The target is a YbjN domain-containing protein from Alphaproteobacteria.

Target sequence: MTSLQFDMGADPQPPIDTLEHYFSSHNWAFERDGDEEIVTTVKGSWSDYELRALWREEDRVLQFIALTGINAGASRTDAETRANLFETLALVNEQLWIGHFEQWSADGALLFRHAVLLDGPDDAALSMPQAHALVDAAIDECERYYPVFQFVLWGGKGPREALAAAMVETEGEA

Starting antibody Fv, numbered sequentially along each chain: VH: EVQLQQSGAEVVRSGASVKLSCTASGFLGPDDLIHWVKQRPEKGLEWIGWITLSGNKKYVPKFQGKATMTADTSSNTAYLQLSSLTSEDTAVYYCNAMQLVNNTWFDYWGQGTLVTVSA VL: DIVMTQSQKFMSTSVGDRVSITCKASQNIFIFLAWYQQKPGQSPKLMIYSADERHTGVPDRFTGSGSGTDFTLTISNMQSEDLADYFCQQYIPQYFTFGAGTKLELK

The two are predicted to dock like this:
């Protein structure tokens, strides 16, 4: 009976704590702003991917963002290439199980984004396995589709050609 | 057609700073990239980073802290500032812009600026 | 970082010869490979892009080939004005990396 007398009404742990622990365990340097934001940079095959997590306690939504390092608006992009990029985003996003790629209109940054709702009973928190899955998904999708976007932007390929070219060249990749 | 005009050669003392310029004539949009490239005879070409006239920029990590890129949209000019100069900073510095128009590449290079760092 | 390796720093050649300069990438860069020519005191000049596409004004004797990790620049019927440094460059990431160069010299 004595265990039933303890108050278990502790506040939920912010997911930024879990992400900080995850980044620390990988020896990744990071910058944290309170319970609301954490940023790290991870070296990939194509880019140093900037991973950014944004937490809003009032909504209990975690936004997870991976910047690809591609900035489509930072190159001179004619209307045809822009239309091809947008169709490519649609075709790529059709393939994704979670998250999506998008281009931010303000600076042309091309990025992967996924939102996680932690609003549930019993102070739902982000687990270490969830942090691992989220980070892995973001990096893996950036690694898989970065060449597709470059075929559209710099390779002169249409959307379906870019997908086909990147898939053929990555056959046998582990 | 774009032409890139760079500032003249510099002779500067070790420990000082220098600011190089690259002025575009012809059309460069606010989101077109201007790249900075360092060349030493023994080290070949080294990419420093890129900047847009709108102020977006990215550095190769080894040049963070050494190089500072800025841009002035009104004069179509990109700047490269090099700080805490050492003999390893003696090099020719190029600016470069690329455009892809109708599957044709246009590749523009400035003439290069020689920076010589004296003891 | 993607390392671009040009294994021969110098190559001796004669006018009229066929010359092949090689470049190897440390990982798959698909076709995102450019070749530059540079003469003393001059800026680099783009010769080949997308591994095998000649830049405007480049003579037919310059041919690029390869994909993935192994690339070759071939100069058929070499001319005296072709004596220069030749650099490969990858451009698939936003961070350019260059080979160390291959200098063509007269035999």
């Amino acid at each position: 009976m004595t265990s039933l007398q303890f108050d278990m009404g502790a506040d939920p742990q912010p997911p930024i704590d879990t992400l900080e622990h995850y980044f620390s365990s990988h020896n990744w340097a990071f910058e944290r702003d309170g319970d609301e934001e954490i940023v790290t940079t991870v070296k990939g095959s194509w880019s140093d991917y900037e991973l950014r997590a944004l937490w809003r306690e009032e909504d209990r939504v975690l936004q997870f963002i991976a910047l690809t390092g591609i900035n489509a608006g930072a190159s001179r992009t004619d209307a045809e290439t822009r239309a091809n990029l947008f169709e490519t985003l649609a075709l790529v996003n059709e393939q994704l199980w979670i998250g999506h790629f998008e281009q931010w209109s303000a600076d042309g940054a091309l990025l992967f984004r996924h939102a996680v709702l932690l609003d549930g009973p019993d102070d739902a928190a982000l687990s270490m396995p969830q942090a691992h899955a989220l980070v892995d998904a973001a990096i893996d999708e950036c690694e898989r589709y970065y060449p597709v976007f470059q075929f559209v932007l710099w390779g002169g390929k249409g959307p379906r050609e870019a997908l086909a070219a990147a898939m053929v060249e990555t056959e046998g990749e582990a | 057609e774009v032409q890139l005009q760079q500032s003249g050669a510099e002779v500067v003392r070790s420990g000082a700073s220098v600011k190089l310029s690259c002025t575009a004539s012809g059309f460069l949009g606010p989101d077109d990239l201007i790249h900075w490239v360092k060349q030493r005879p023994e080290k070949g070409l080294e990419w420093i980073g890129w900047i847009t006239l709108s102020g977006n920029k990215k550095y190769v990590p080894k040049f963070q802290g050494k190089a500072t890129m800025t841009a002035d949209t009104s004069s179509n000019t990109a700047y490269l500032q090099l700080s805490s100069l050492t003999s390893e900073d003696t090099a020719v510095y190029y600016c470069n812009a690329m455009q892809l128009v109708n599957n044709t590449w246009f590749d523009y290079w400035g003439q290069g600026t020689l920076v010589t760092v004296s003891a | 970082d993607i390392v671009m390796t040009q294994s021969q720093k110098f190559m001796s050649t004669s006018v009229g010869d066929r010359v092949s300069i090689t470049c190897k990438a440390s990982q798959n860069i698909f076709i995102f490979l450019a070749w530059y020519q540079q003469k003393p005191g001059q800026s680099p000049k783009l010769m080949i892009y997308s591994a095998d596409e000649r830049h405007t004004g480049v003579p037919d004797r310059f041919t690029g080939s390869g994909s993935g990790t192994d690339f070759t620049l071939t100069i058929s019927n070499m001319q005296s004005e072709d004596l220069a440094d030749y650099f490969c460059q990858q451009y698939i990431p936003q961070y350019f990396t260059f080979g160390a160069g291959t200098k063509l010299e007269l035999k």

All structures and outcomes here are computed predictions, and none comes from an assay.

The first candidate changes VH asparagine 102 to serine and VL phenylalanine 30 to tyrosine. The asparagine grazes the target's Asp78, while the phenylalanine rests against Trp46, Pro147, Phe151, Ala166 and Glu169 (residues without a VH or VL label are the target's). The ranking is essentially unchanged, so the starting design remains the incumbent. The serine's backbone hydrogen-bonds to Asp78, and the tyrosine keeps most of the old ring's contacts, suggesting that either aromatic fits.

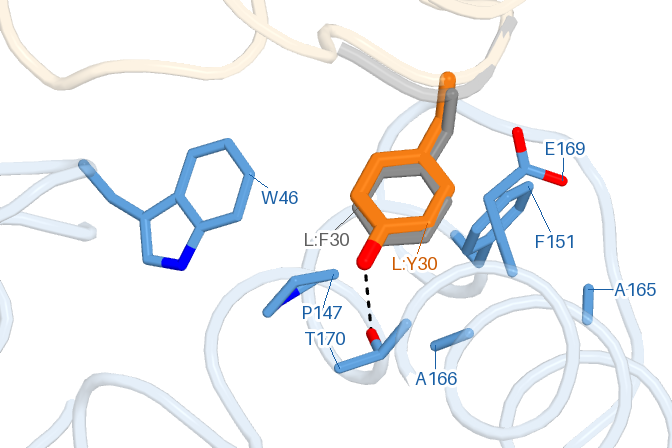
VL phenylalanine 30 to tyrosine beside Trp46, Pro147 and Phe151, with the old side chain gray, the new one orange and target residues blue. Only one of the repeated predictions is pictured each time, with dashes for its possible hydrogen bonds; some don't hold up in repeat predictions, and the text doesn't count them.

The next replacements are VH asparagine 56 to isoleucine and VH glutamine 99 to arginine. The asparagine lies at the edge of Asn71 and Asp107, and the glutamine hydrogen-bonds to Arg76. Predicted affinity rises, and this candidate becomes the incumbent. The contacts do not explain why: the isoleucine only brushes Asp107, and the arginine gives up the hydrogen bond for faint contact with Ser75 and Trp154.

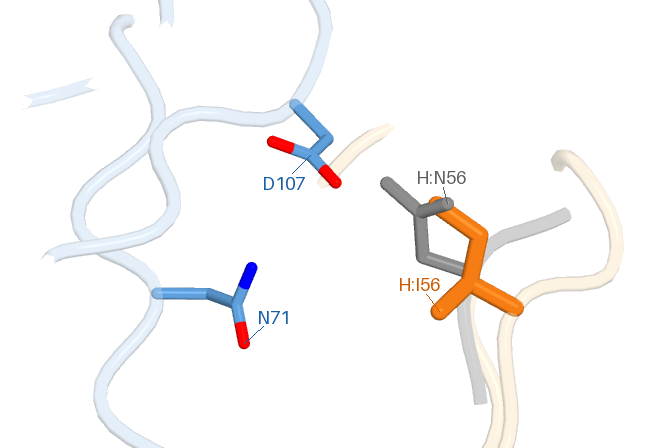
VH asparagine 56 to isoleucine, with Asn71 and Asp107.

VH asparagine 103 to leucine is paired with VL phenylalanine 30 to isoleucine. The asparagine skims Gly155 and Gly156, and the ring lies on Trp46, Pro147, Phe151 and Glu169. This candidate ranks far lower and is dropped. No reliable binding pose emerges, so its contacts are unknown. A branched side chain may cover the ring's broad site poorly, though the leucine could also be responsible.

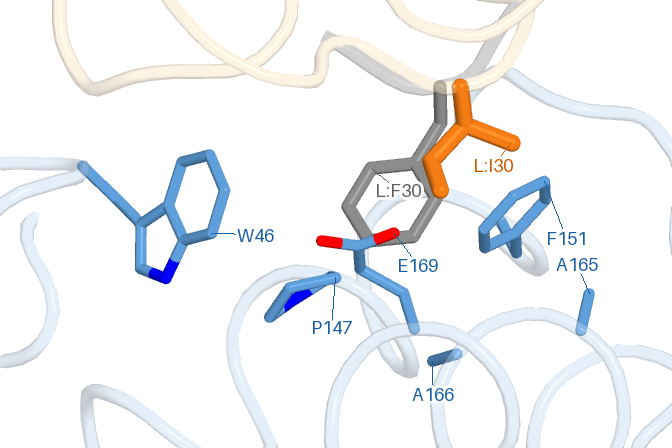
VL phenylalanine 30 to isoleucine, overlaid on the incumbent's pose near Trp46, Pro147 and Phe151.

Another candidate combines VH leucine 100 to phenylalanine, VH asparagine 102 to serine, VL phenylalanine 30 to tyrosine and VL phenylalanine 96 to tryptophan. The leucine touches Trp154, the asparagine's backbone bonds to Asp78, VL Phe30 occupies its site by Trp46 and Phe151, and VL Phe96 has no stable partner. The combination outperforms the incumbent in silico, and all four replacements are carried forward.

VH Phe100 spans Trp154, Gly155 and Gly156, and VL Trp96 now reaches Trp154. The serine hydrogen-bonds to Asp78 and the tyrosine to the backbone of Ala166. Since those two made no difference earlier, fuller enclosure of Trp154 is the likelier explanation.

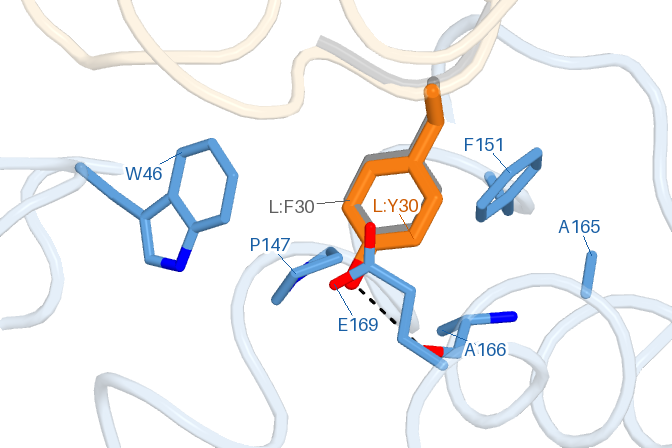
VL phenylalanine 30 to tyrosine, with Trp46, Phe151 and Ala166.

Next come VH leucine 33 to aspartate and VL proline 93 to alanine, at positions that lean on Arg76 and Trp46 respectively. The pair is predicted to boost binding greatly and becomes the incumbent. The aspartate forms a salt bridge with Arg76, while the alanine stays against Trp46. A carboxylate complements arginine's positive charge, and removing proline may let the loop settle, but the two effects cannot be separated. VL Asn28 loses its hold on Glu169 along the way.

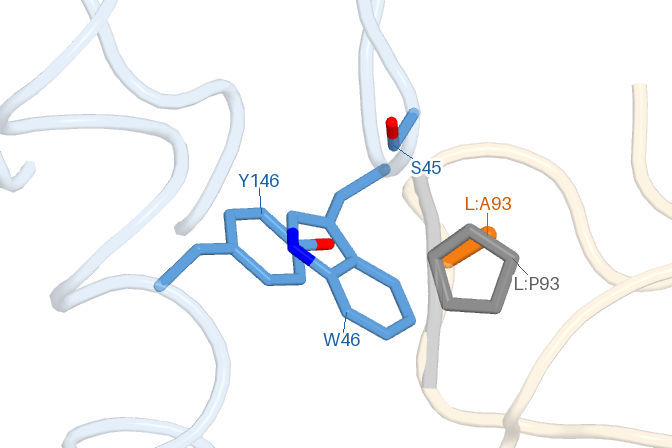
VL proline 93 to alanine, with Ser45, Trp46 and Tyr146.

VH methionine 98, which sits against Trp154, goes to phenylalanine, and VH serine 102, now only just reaching Asp78, returns to asparagine. Predicted affinity holds level, and the incumbent stays. The phenylalanine makes little contact with Trp154, while the asparagine's backbone bonds to Asp78. An extra ring seems to offer nothing unless it can lie against the indole.

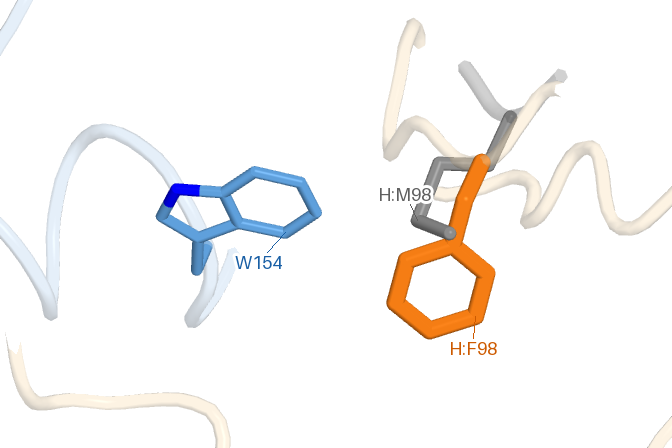
VH methionine 98 to phenylalanine, with Trp154.

VH phenylalanine 100 to serine accompanies VL alanine 93 to methionine. The ring covers Trp154, Gly155 and Gly156, and the alanine meets Trp46. The candidate ranks lower and is set aside. Serine retains only Trp154, while methionine touches Ser45 as well as Trp46. Lost hydrophobic cover, crowding at VL 93 or both could be the cause.

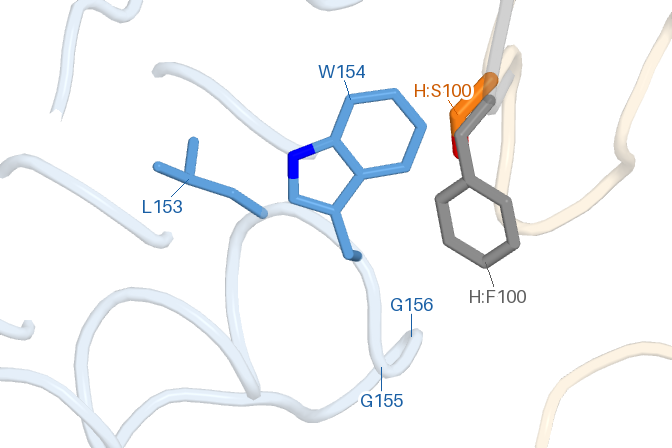
VH phenylalanine 100 to serine, with Trp154, Gly155 and Gly156.

VL alanine 93 to tryptophan and VL tryptophan 96 to phenylalanine alter the contacts with Trp46 and Trp154 respectively. Together they are predicted to diminish binding, and neither is kept. The new tryptophan touches Trp46 and hydrogen-bonds to its backbone, but the phenylalanine hardly reaches Trp154. New polar contacts with Lys43 and Asp48 appear not to offset the shorter reach at VL 96 or the bulk at VL 93.

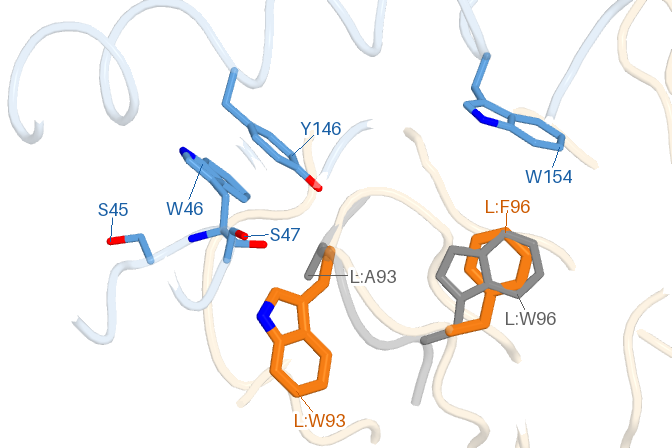
VL alanine 93 to tryptophan and VL tryptophan 96 to phenylalanine, with Trp46 and Trp154.

The following candidate takes VH aspartate 32 to glutamate and VL tyrosine 30 to serine. The aspartate grazes Ser75, whereas the tyrosine engages Trp46, Pro147, Phe151 and Ala166. It underperforms in silico, leaving the incumbent in place. The glutamate finds no lasting partner, and the serine touches only Glu169. Uncovering the hydrophobic patch is the probable cost, one that a hydroxyl alone cannot repay.

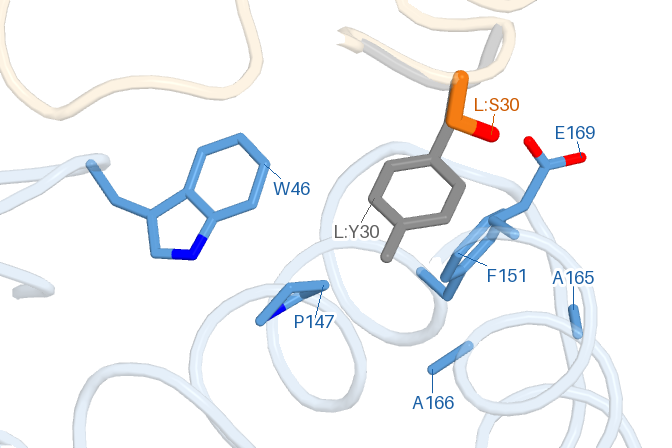
VL tyrosine 30 to serine, with Trp46, Pro147, Phe151 and Glu169.

VH aspartate 32 to glutamate recurs with VH isoleucine 56 to asparagine, VL tyrosine 30 to glycine and VL isoleucine 31 to valine. The original residues contact, in order, Ser75 (faintly), Asp107, the patch around Pro147, and Phe151. Predicted affinity falls steeply, and the candidate is discarded. Both VH positions lose steady contact, glycine scarcely meets Glu169, and valine scarcely meets Phe151. Stripping neighboring side chains from Phe151 plausibly accounts for much of the drop.

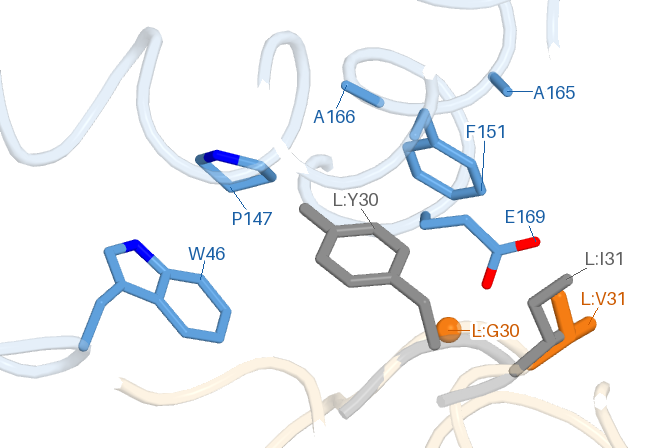
VL tyrosine 30 to glycine and VL isoleucine 31 to valine, with Trp46, Pro147 and Phe151.

A further set comprises VH aspartate 32 to tyrosine, VH phenylalanine 100 to leucine, VH threonine 104 to valine and VL tyrosine 30 to phenylalanine. The aspartate brushes Ser75, VH Phe100 covers Trp154 and the glycines, the threonine has no regular partner, and VL Tyr30 fills its patch. The candidate ranks alongside the incumbent, which is retained. VH 32 and 104 make no stable contact, and leucine keeps Trp154. VL Phe30 preserves the packing without the bond to Ala166, so the ring seems to matter more than its hydroxyl.

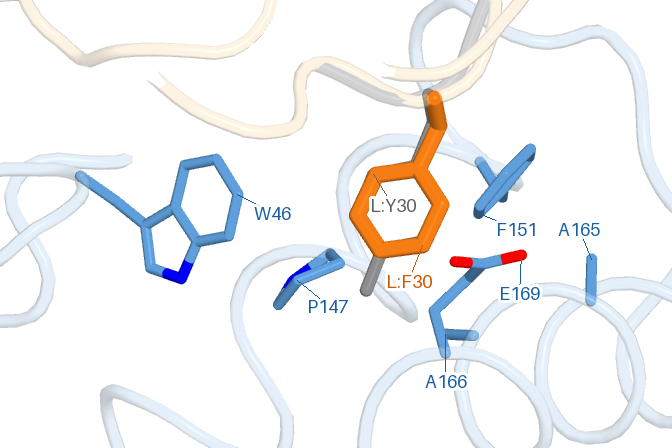
VL tyrosine 30 to phenylalanine, with Pro147, Phe151 and Ala166.

VH tryptophan 105 to tyrosine and VL tyrosine 91 to tryptophan exchange two rings that both press on Trp154. The exchange ranks lower and is not adopted. VL Trp91 still meets Trp154, but VH Tyr105 hardly does, and VL Trp96 loses its contact. The cluster apparently depends on where each ring sits.

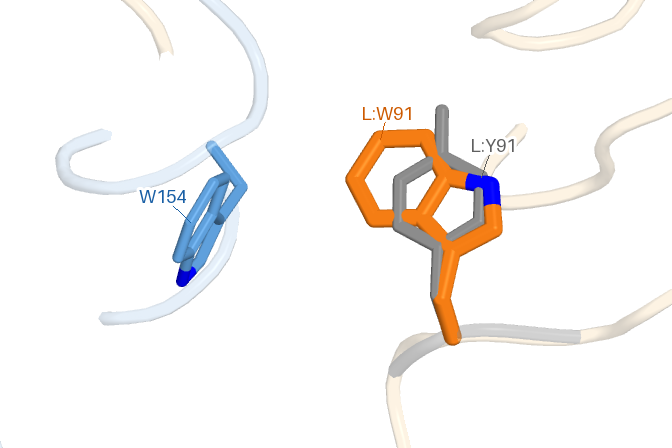
VL tyrosine 91 to tryptophan, with Trp154.

VH aspartate 32 to glutamate, at the fringe of Ser75, is next joined by VL phenylalanine 32 to leucine, whose ring bridges Gln150, Phe151 and Trp154. Predicted affinity falls, so the incumbent stands. The glutamate stays marginal, while leucine keeps Gln150 and Phe151 but misses Trp154, and VL Ile31 slips off Phe151. Spanning these successive helical turns probably requires the larger, flat side chain.

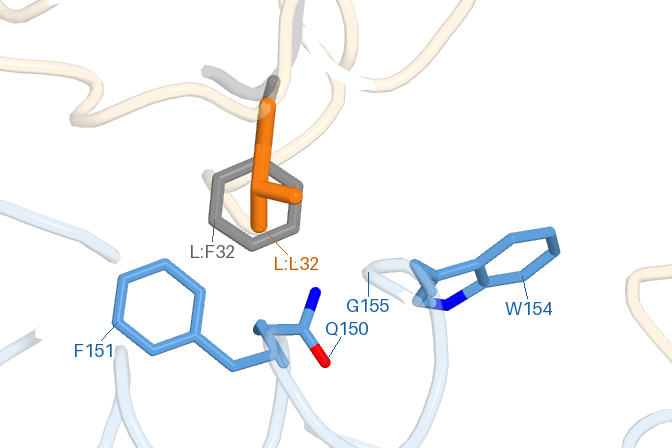
VL phenylalanine 32 to leucine, with Gln150, Phe151 and Trp154.

VH phenylalanine 100 to isoleucine comes with VL tyrosine 30 to phenylalanine. The former ring lies over Trp154 and the glycines, and the latter packs around Pro147 and bonds to Ala166. In silico the candidate performs about as well as the incumbent, without displacing it. Isoleucine holds only Trp154, and VL Phe30 keeps the packing, again suggesting that the glycine contacts and the hydroxyl are dispensable.

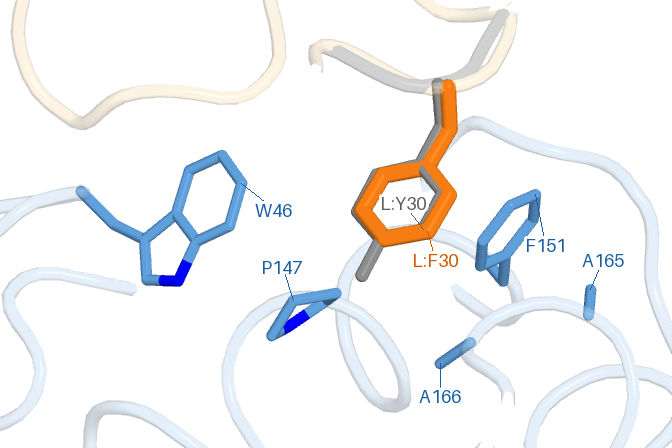
VL tyrosine 30 to phenylalanine, with Trp46, Pro147 and Phe151.

Another pairing is VH leucine 28 to serine with VH valine 101 to threonine. The leucine has no consistent contact, and the valine abuts Asp78. The ranking barely moves, and the incumbent is kept. The serine remains unengaged, while threonine hydrogen-bonds to Asp78, perhaps merely replacing bonds to water.

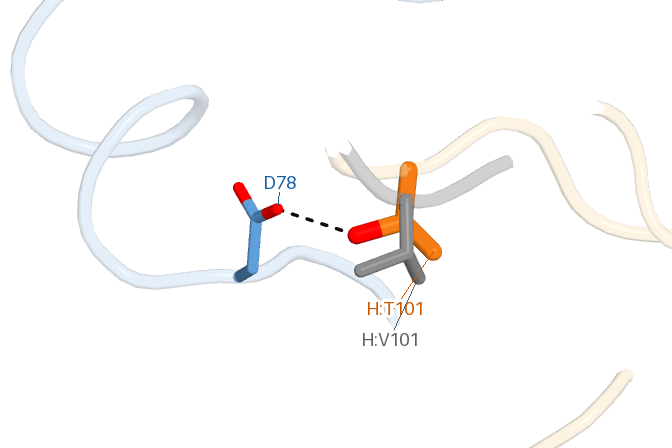
VH valine 101 to threonine, with Asp78.

VH aspartate 33 to histidine and VL alanine 93 to leucine replace the salt-bridge partner of Arg76 and the small neighbor of Trp46. The pair underperforms badly in silico and is rejected. Both new residues touch the same partners, but the salt bridge is gone and VL Ile92 leaves Pro147. Lost charge pairing is a likely cause, possibly compounded by the leucine's bulk.

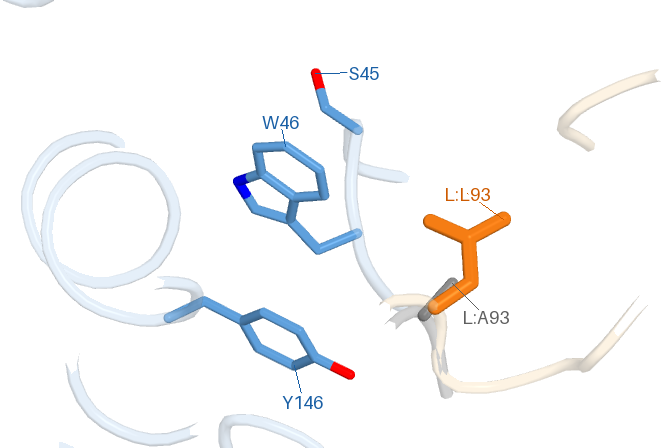
VL alanine 93 to leucine, with Ser45, Trp46 and Tyr146.

VH aspartate 33 to tryptophan is combined with VH phenylalanine 100 to isoleucine, VH tryptophan 105 to tyrosine and VL alanine 93 to tyrosine. The aspartate pairs with Arg76, both rings contact Trp154, and the alanine adjoins Trp46. These replacements are predicted to diminish binding and are not retained. VH Trp33 meets Asn71 and Ala74 instead of Arg76, the isoleucine stays on Trp154, VH Tyr105 bonds to that residue's backbone, and VL Tyr93 touches Ser45 and Trp46. The new contacts seem unable to compensate for the missing salt bridge.

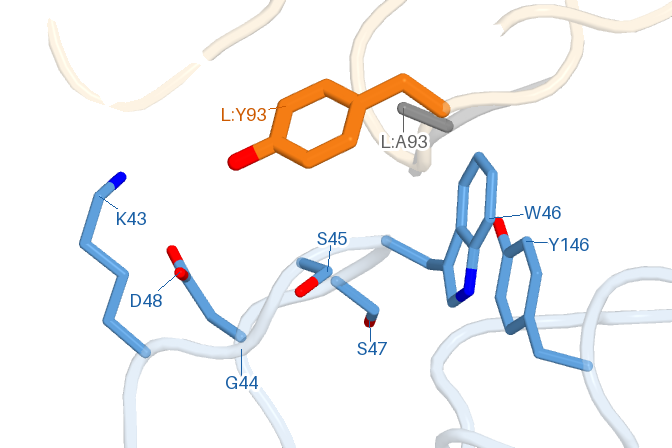
VL alanine 93 to tyrosine, with Ser45, Trp46 and Tyr146.

The best design overall is the incumbent established by the fifth candidate. It carries VH Asp33, Ile56, Arg99, Phe100 and Ser102 with VL Tyr30, Ala93 and Trp96, ranks far higher than the start, and has a confidently predicted interface.

Final sequence: VH: EVQLQQSGAEVVRSGASVKLSCTASGFLGPDDDIHWVKQRPEKGLEWIGWITLSGIKKYVPKFQGKATMTADTSSNTAYLQLSSLTSEDTAVYYCNAMRFVSNTWFDYWGQGTLVTVSA VL: DIVMTQSQKFMSTSVGDRVSITCKASQNIYIFLAWYQQKPGQSPKLMIYSADERHTGVPDRFTGSGSGTDFTLTISNMQSEDLADYFCQQYIAQYWTFGAGTKLELK

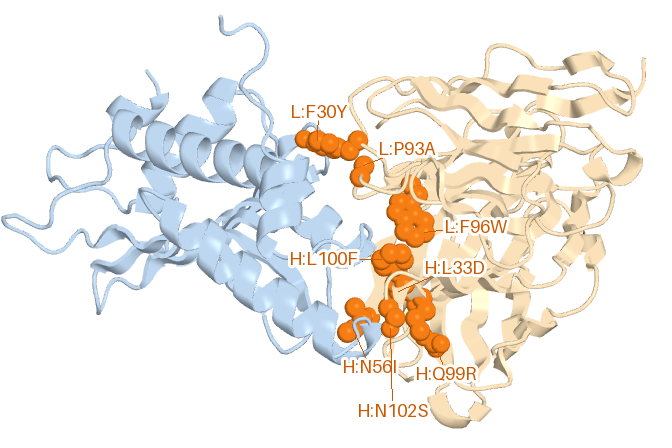
The final complex, with the target pale blue, the binder pale orange and side chains that differ from the start as orange spheres.

Because replacements always came in groups, the role of each is inferred. The predictions favor enclosing the target's Trp154 with VH Trp105, VL Phe32, VL Tyr91 and VL Trp96, supported by VH Met98 and a sizable hydrophobic residue at VH 100. For the patch formed by Trp46, Pro147 and Phe151, they favor tyrosine or phenylalanine at VL 30, backed by VL Ile31 and Ile92. They also favor aspartate at VH 33 opposite Arg76, and a small alanine at VL 93 beside Trp46.

The predictions weigh against a nonaromatic residue at VL 30 or 32, shrinking or rearranging the rings around Trp154, bulk at VL 93, and loss of the negative charge at VH 33. Extra hydrogen bonds at the rim, such as those to Asp78, bring no evident predicted gain.